# Mutations of a minibinder against a cupin domain-containing protein

The target was a bacterial cupin domain-containing protein.

Target sequence: MSFENKYEVTSFNADINEFKVQAIFNDSYSKEIQILMPKGSMMQEHSAPAPIIVQVLKGEIDFIIDNKANNLKEFDCIRVKANIAHSLIAKDNSIIRLSLFKNDTFSRVCSVKIKQ

Starting binder sequence: SKEEEELKESIRKQLLAFLEKNPDIKYFMDEEEFEEIVEELYEALKDNEEAELQITDGGKYHIKAIPRN

A model of the two together, with the target as the first chain:
Amino acid sequence: MSFENKYEVTSFNADINEFKVQAIFNDSYSKEIQILMPKGSMMQEHSAPAPIIVQVLKGEIDFIIDNKANNLKEFDCIRVKANIAHSLIAKDNSIIRLSLFKNDTFSRVCSVKIKQ
Amino acid sequence: SKEEEELKESIRKQLLAFLEKNPDIKYFMDEEEFEEIVEELYEALKDNEEAELQITDGGKYHIKAIPRN
Repeated sequence: MSFENKYEVTSFNADINEFKVQAIFNDSYSKEIQILMPKGSMMQEHSAPAPIIVQVLKGEIDFIIDNKANNLKEFDCIRVKANIAHSLIAKDNSIIRLSLFKNDTFSRVCSVKIKQ
Repeated sequence: SKEEEELKESIRKQLLAFLEKNPDIKYFMDEEEFEEIVEELYEALKDNEEAELQITDGGKYHIKAIPRN
């Protein structure tokens, strides 16, 4: 991470060959995530510990909350409060920007022991 | 080394199993972050039998070696 730069320029663009999550920006205030979703792929139901904004940069998805599908096309976005369960289904090859706004109270701490 | 890679692969398998049970963590962790955790777990485990990973659904984490009793 380049701490000394006053700014950073990048792009939310990539080939959609496989399902992939990649942090494009990750700092103390927010995490900006690129999600690549091939047509027909899905994200099973989950939630975030902080508010999110999800924007479709390319393609089309169904964003599902409480069994209600919100169809989002290119340029559409949805804002979701912390701890609201949601799932996603890609109706076409899609590039999605997810903004996670940190510094909220986290809802879970999980631990695991890893052994030799 | 061969021993190093075998331990890291064991760590990856265990971490992946944990993530499959925790989609709230899985879907916000990218490959680079995953490998960083693997490297830190390796550093803890090369001199210890166990290490504990504590991680939040926001991705903040802490790793500690488990001392023997």

All structures and changes in binding described here were computational predictions rather than measurements.

## Glutamine 54 to proline and isoleucine 55 to methionine

With these mutations in the binder's first strand, the mutant underperformed in silico. Gln54 had only grazed the target, but Ile55 had formed a backbone hydrogen bond with target Cys110, which Met55 lacked. The pose shifted, and the binder's first helix lost contacts with target Ile114 and Gln116. Proline has no amide hydrogen and may have distorted the strand, although neither mutation was tested alone.

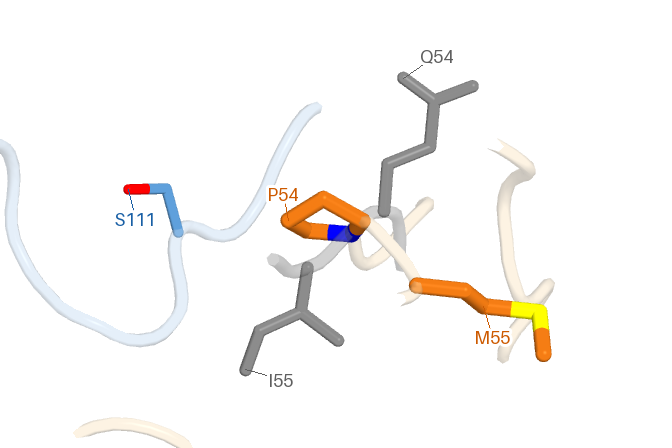
Glutamine 54 to proline and isoleucine 55 to methionine near target Ser111, with the old binder laid onto the new pose (old side chains gray, new ones orange, target residues blue). Here and below, any dashes link polar atoms that lie close in one sampled model; the discussion ignores those that don't recur across predictions.

## Tyrosine 27 to tryptophan and leucine 53 to tyrosine

Predicted affinity fell with this pair. In the binder's second helix, Tyr27 had nestled against target Phe19, Met43, Gln44 and His46 and hydrogen-bonded to the Gln44 backbone. Trp27 lost both interactions with Gln44, whereas Tyr53 preserved leucine's backbone bond and packing with target Val112. This suggested position 27 as the likelier cause.

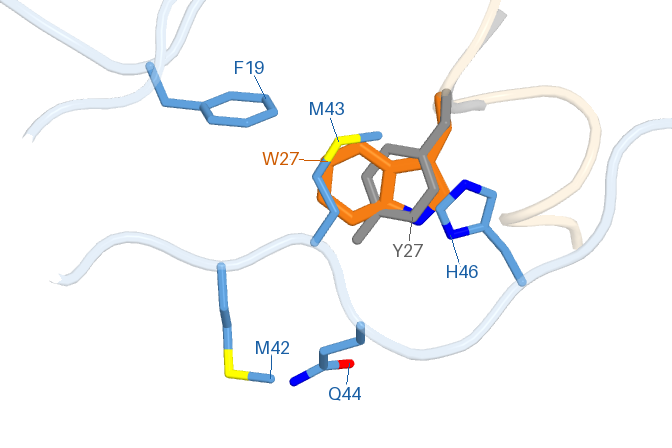
Tyrosine 27 to tryptophan beside target Phe19, Met43, Gln44 and His46.

## Phenylalanine 28 to histidine

This mutation in the second helix was predicted to stabilize the complex, and the mutant became the parent. His28 kept the backbone hydrogen bond to target Lys31 and the contacts with Ile33 and Ala48, but gave up those with His46 and Leu98. Nearby, binder Asp57 traded a hydrogen bond with target Ser107 for a salt bridge with Arg108. A smaller, more polar ring may have suited this partly polar site.

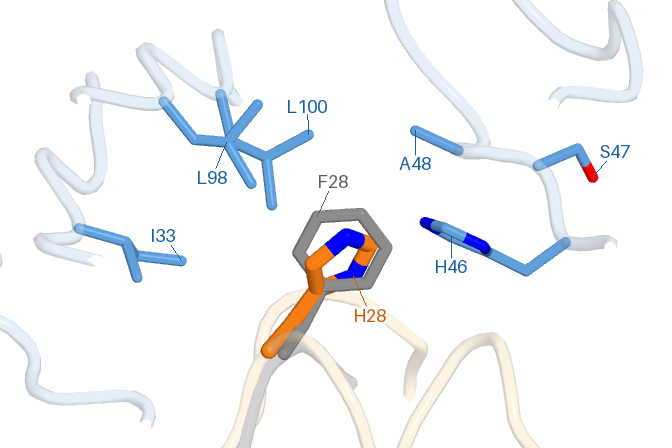
Phenylalanine 28 to histidine among target Ile33, His46, Ala48 and Leu98.

## Tyrosine 27 to leucine and aspartate 57 to glutamate

Together these mutations were predicted to destabilize the complex. Leu27 still touched target Met43 and His46 but no longer reached Phe19 or Gln44, and it had no hydroxyl to offer. In the loop after the first strand, Glu57 stayed against target Pro49 but lost the salt bridge to Arg108, despite keeping its charge. Either loss could have contributed.

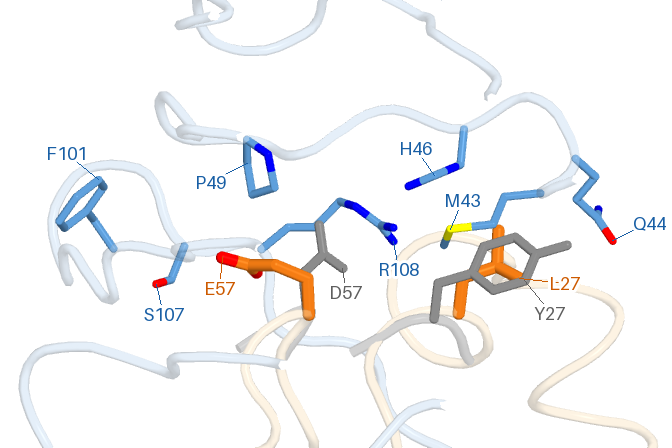
Tyrosine 27 to leucine and aspartate 57 to glutamate with target Met43, His46, Pro49 and Arg108.

## Glutamate 6 to alanine

Predicted affinity was essentially unchanged, and the mutation was not retained. Neither residue at this position in the first helix made a persistent contact with the target.

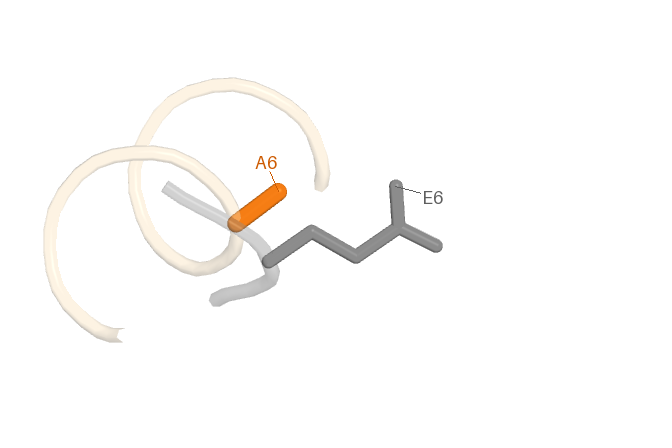
Glutamate 6 to alanine, with no target residue close enough to draw.

## Lysine 60 to glutamate and arginine 68 to lysine

This mutant outperformed the parent in silico, and both mutations were carried forward. Neither position 60, in the second strand, nor position 68, in the terminal loop, engaged the target consistently before or after, so direct contacts did not explain the gain. Reversing the charge at position 60 may have favored the approach to nearby basic residues of the target.

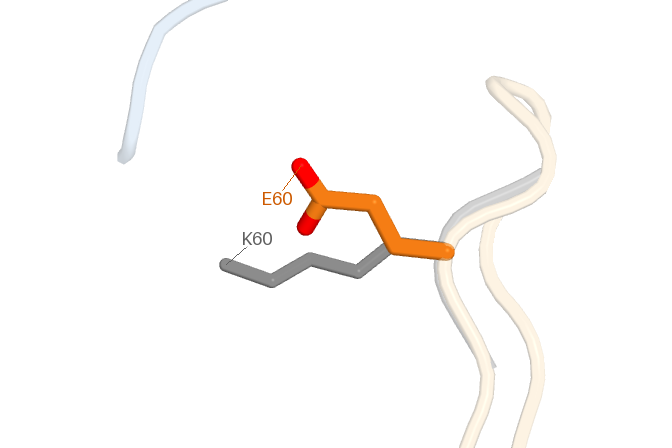
Lysine 60 to glutamate, with no target residue close enough to draw.

## Histidine 28 to phenylalanine

Restoring phenylalanine lowered predicted affinity, so histidine stayed. In the current parent, His28 lay against target Ile33 and Leu100. Phe28 exchanged Leu100 for His46, Ala48 and Leu98, while binder Gly58 lost its backbone hydrogen bond to target Lys31. Broader hydrophobic contact again proved no advantage here, perhaps because the larger ring disturbed the neighboring loop.

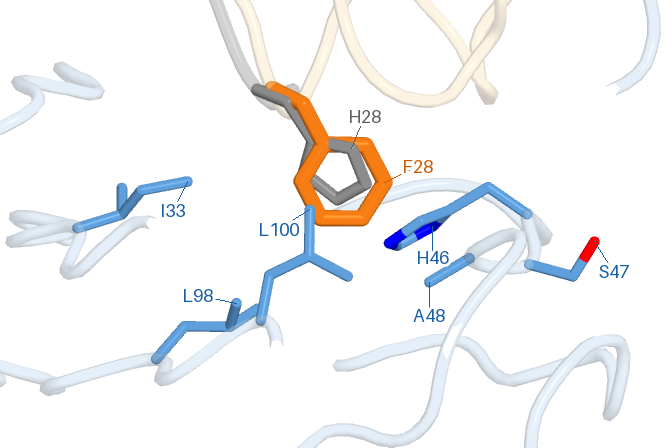
Histidine 28 to phenylalanine among target Ile33, His46, Leu98 and Leu100.

## Histidine 28 to tyrosine and glutamine 54 to histidine

The double mutant underperformed in silico. Tyr28 made the same contacts as phenylalanine, and the bond from binder Gly58 to target Lys31 again disappeared. On the first strand, His54 replaced glutamine's contact with target Val109 by a hydrogen bond to Ser111. The resemblance to the preceding mutant pointed toward the larger ring at position 28, without proving it responsible.

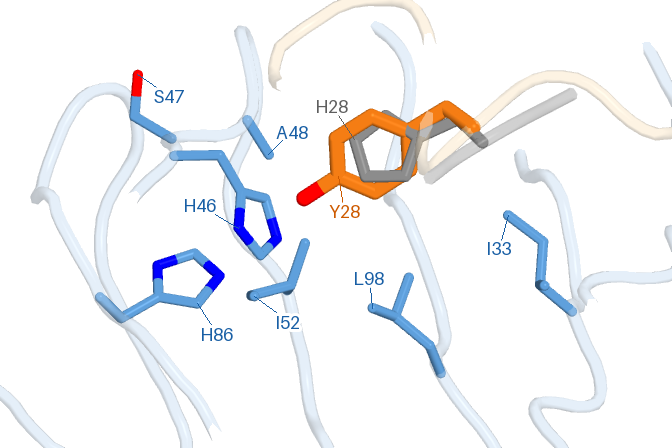
Histidine 28 to tyrosine among target Ile33, His46, Ala48 and Leu98.

## Glutamine 14 to tyrosine and isoleucine 55 to lysine

Predicted affinity fell sharply, and the mutant could not be placed reliably on the target. Gln14, in the first helix, had rested against target Ile114 and hydrogen-bonded to the Lys115 backbone, while Ile55 had paired with Cys110. A bulky ring might have crowded the former site, and lysine might have supported the strand less well than a branched hydrophobic residue.

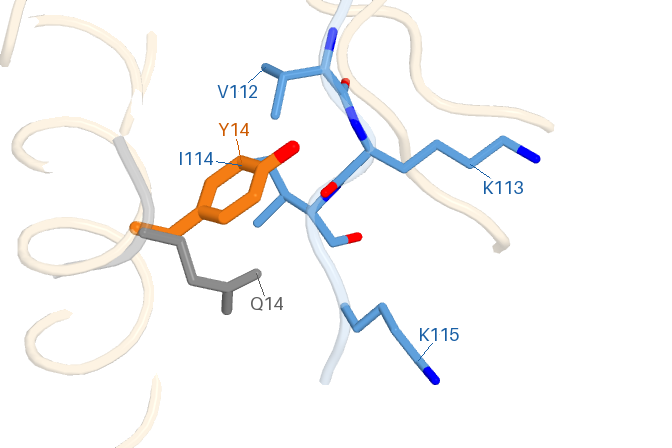
Glutamine 14 to tyrosine, laid onto the parent's pose beside target Ile114 and Lys115.

## Leucine 15 to arginine

This single mutation was predicted to destabilize the complex severely, leaving no credible binding arrangement. Leu15, in the first helix, had only brushed target Ile114, which seemed too little to explain the effect. Arginine may instead have introduced a charge into the binder's own hydrophobic core.

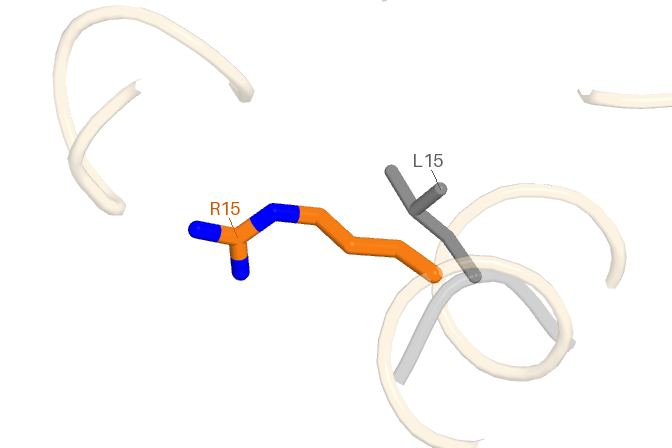
Leucine 15 to arginine, laid onto the parent's pose, with no target residue close enough to draw.

## Proline 23 to valine and glutamate 52 to glutamine

The mutant performed about as well as the parent in silico and was set aside. At the start of the second helix, Val23 kept proline's contact with target Gln44 but not with His46. On the first strand, Gln52 formed a hydrogen bond to target Ser111, where glutamate had made only glancing contact. The effects may have been small or may have cancelled.

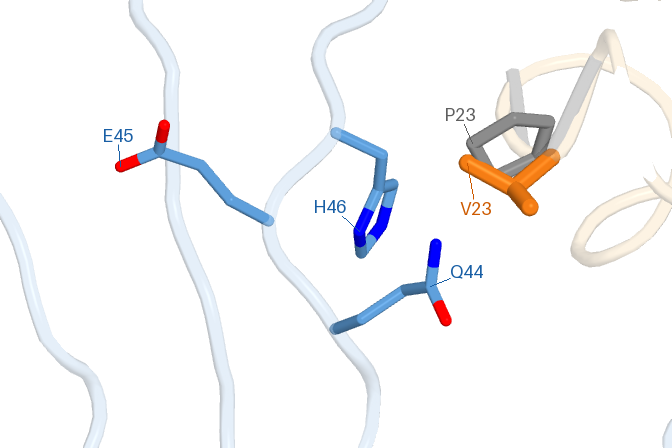
Proline 23 to valine beside target Gln44, Glu45 and His46.

## Glutamate 33 to tyrosine

A large fall in predicted affinity followed this mutation in the third helix. Binder Glu33 had formed a hydrogen bond with target Asn26 and a salt bridge with Lys31, whereas Tyr33 found no lasting partner. Binder Asp57 and Gly58 also lost their bonds to target Arg108 and Lys31, respectively. The carboxylate thus appeared to anchor a wider polar network.

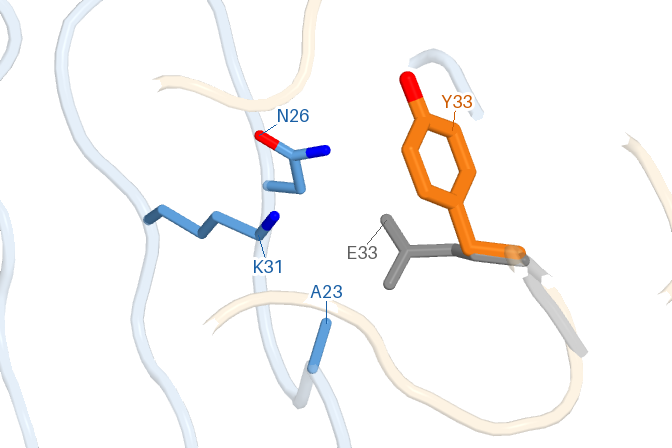
Glutamate 33 to tyrosine near target Ala23, Asn26 and Lys31.

## Phenylalanine 18 to methionine and leucine 41 to asparagine

These mutations were predicted to destabilize the complex greatly, and no dependable pose emerged. Phe18, in the first helix, had covered target Cys110 and Val112, while Leu41, in the third, had met Ile114. Replacing a rigid ring with a flexible chain and leucine with a polar amide probably weakened this hydrophobic surface, though their separate effects were unknown.

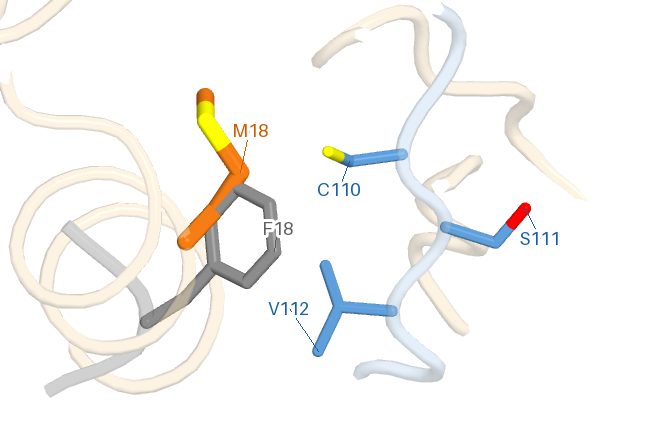
Phenylalanine 18 to methionine, laid onto the parent's pose beside target Cys110, Ser111 and Val112.

## Leucine 7 to lysine and glutamine 54 to histidine

Predicted affinity rose, and this mutant became the parent. In the first helix, Lys7 only skimmed target Gln116, against which leucine had rested. His54 moved the strand's contact from target Val109 to Ser111, and binder Glu52 settled against target Lys113. Some contacts of binder Asp24 and Leu45 were lost, so the interface gave no simple explanation. His54 was evidently acceptable alongside His28, but neither mutation could be credited alone.

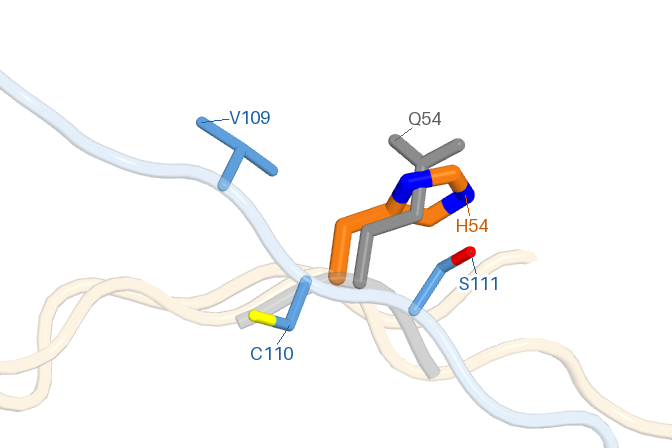
Glutamine 54 to histidine beside target Val109, Cys110 and Ser111.

## Asparagine 22 to leucine and glutamate 52 to arginine

This mutant underperformed the parent by a wide margin in silico. Leu22, in the loop after the first helix, made fuller contact with target Cys110 than asparagine had. Arg52 lay against target Ser111 but brought a positive charge close to Lys113, the former neighbor of glutamate. Binder Gly58 lost its bond to target Lys31, and Glu60 lost a salt bridge that the parent made with target Lys102. Repulsion was a plausible cause, particularly as neutral Gln52 had been tolerated.

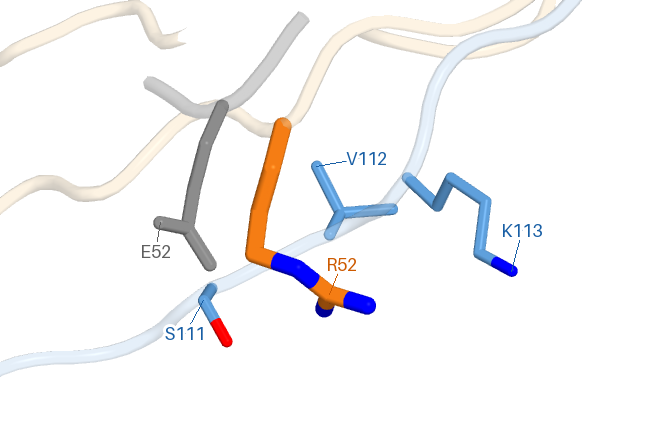
Glutamate 52 to arginine beside target Ser111, Val112 and Lys113.

## Leucine 53 to isoleucine and glycine 58 to glutamate

Predicted affinity dropped steeply, and the binding mode could not be modelled with confidence. Leu53 had paired with target Val112 and leaned against it, while Gly58 had bonded through its backbone to target Lys31. The loop may have needed glycine's small size and conformational freedom, although altered branching at position 53 could also have mattered.

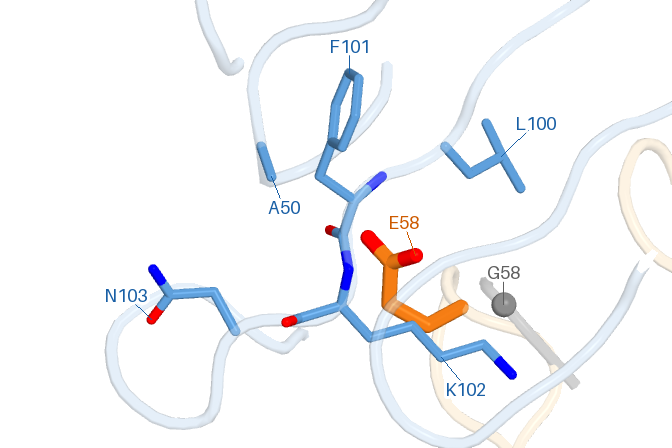
Glycine 58 to glutamate, laid onto the parent's pose near target Leu100, Phe101 and Lys102.

## The resulting design

The best design carried leucine 7 to lysine, phenylalanine 28 to histidine, glutamine 54 to histidine, lysine 60 to glutamate and arginine 68 to lysine. It far outperformed the starting binder in silico, and its interface was predicted with confidence.

Final binder sequence: SKEEEEKKESIRKQLLAFLEKNPDIKYHMDEEEFEEIVEELYEALKDNEEAELHITDGGEYHIKAIPKN

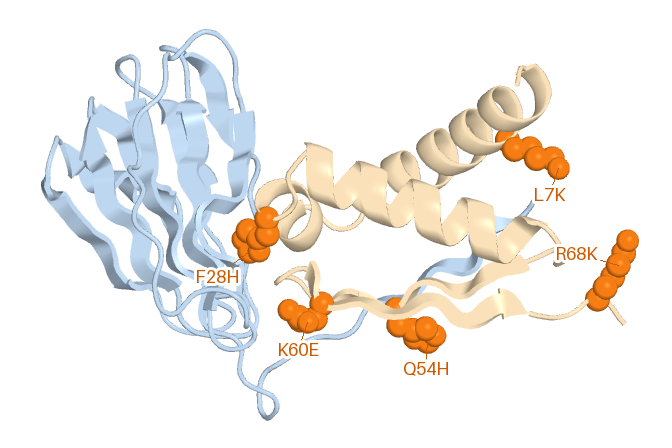
The whole final complex, with the target pale blue, the binder pale orange and side chains that differ from the start as orange spheres.

## What the predictions favored

The predictions favored a binder strand whose backbone paired with target Ile114, Val112 and Cys110, here through Ala51, Leu53 and Ile55. Hydrophobic helix residues, notably Ile11, Phe18, Ile25 and Leu41, covered the same target stretch, and Gln14 bonded to the backbone of target Lys115.

On the second helix, the preferred residues were tyrosine at position 27, combining ring contacts with a hydrogen bond to target Gln44, and histidine at position 28, against target Ile33 and Leu100. Acidic side chains complemented the target's basic ones: binder Glu33 met Lys31, Asp24 met Arg108, Glu50 met Lys115 and Glu60 met Lys102. Of these, only Glu33 was mutated alone, at a large predicted cost.

The clearest changes to avoid were arginine at position 15, tyrosine at position 33 and phenylalanine at position 28. Paired mutations also argued, less directly, against proline in the pairing strand, a positive charge facing target Lys113, a polar residue at position 41, and replacing Tyr27 or Gly58.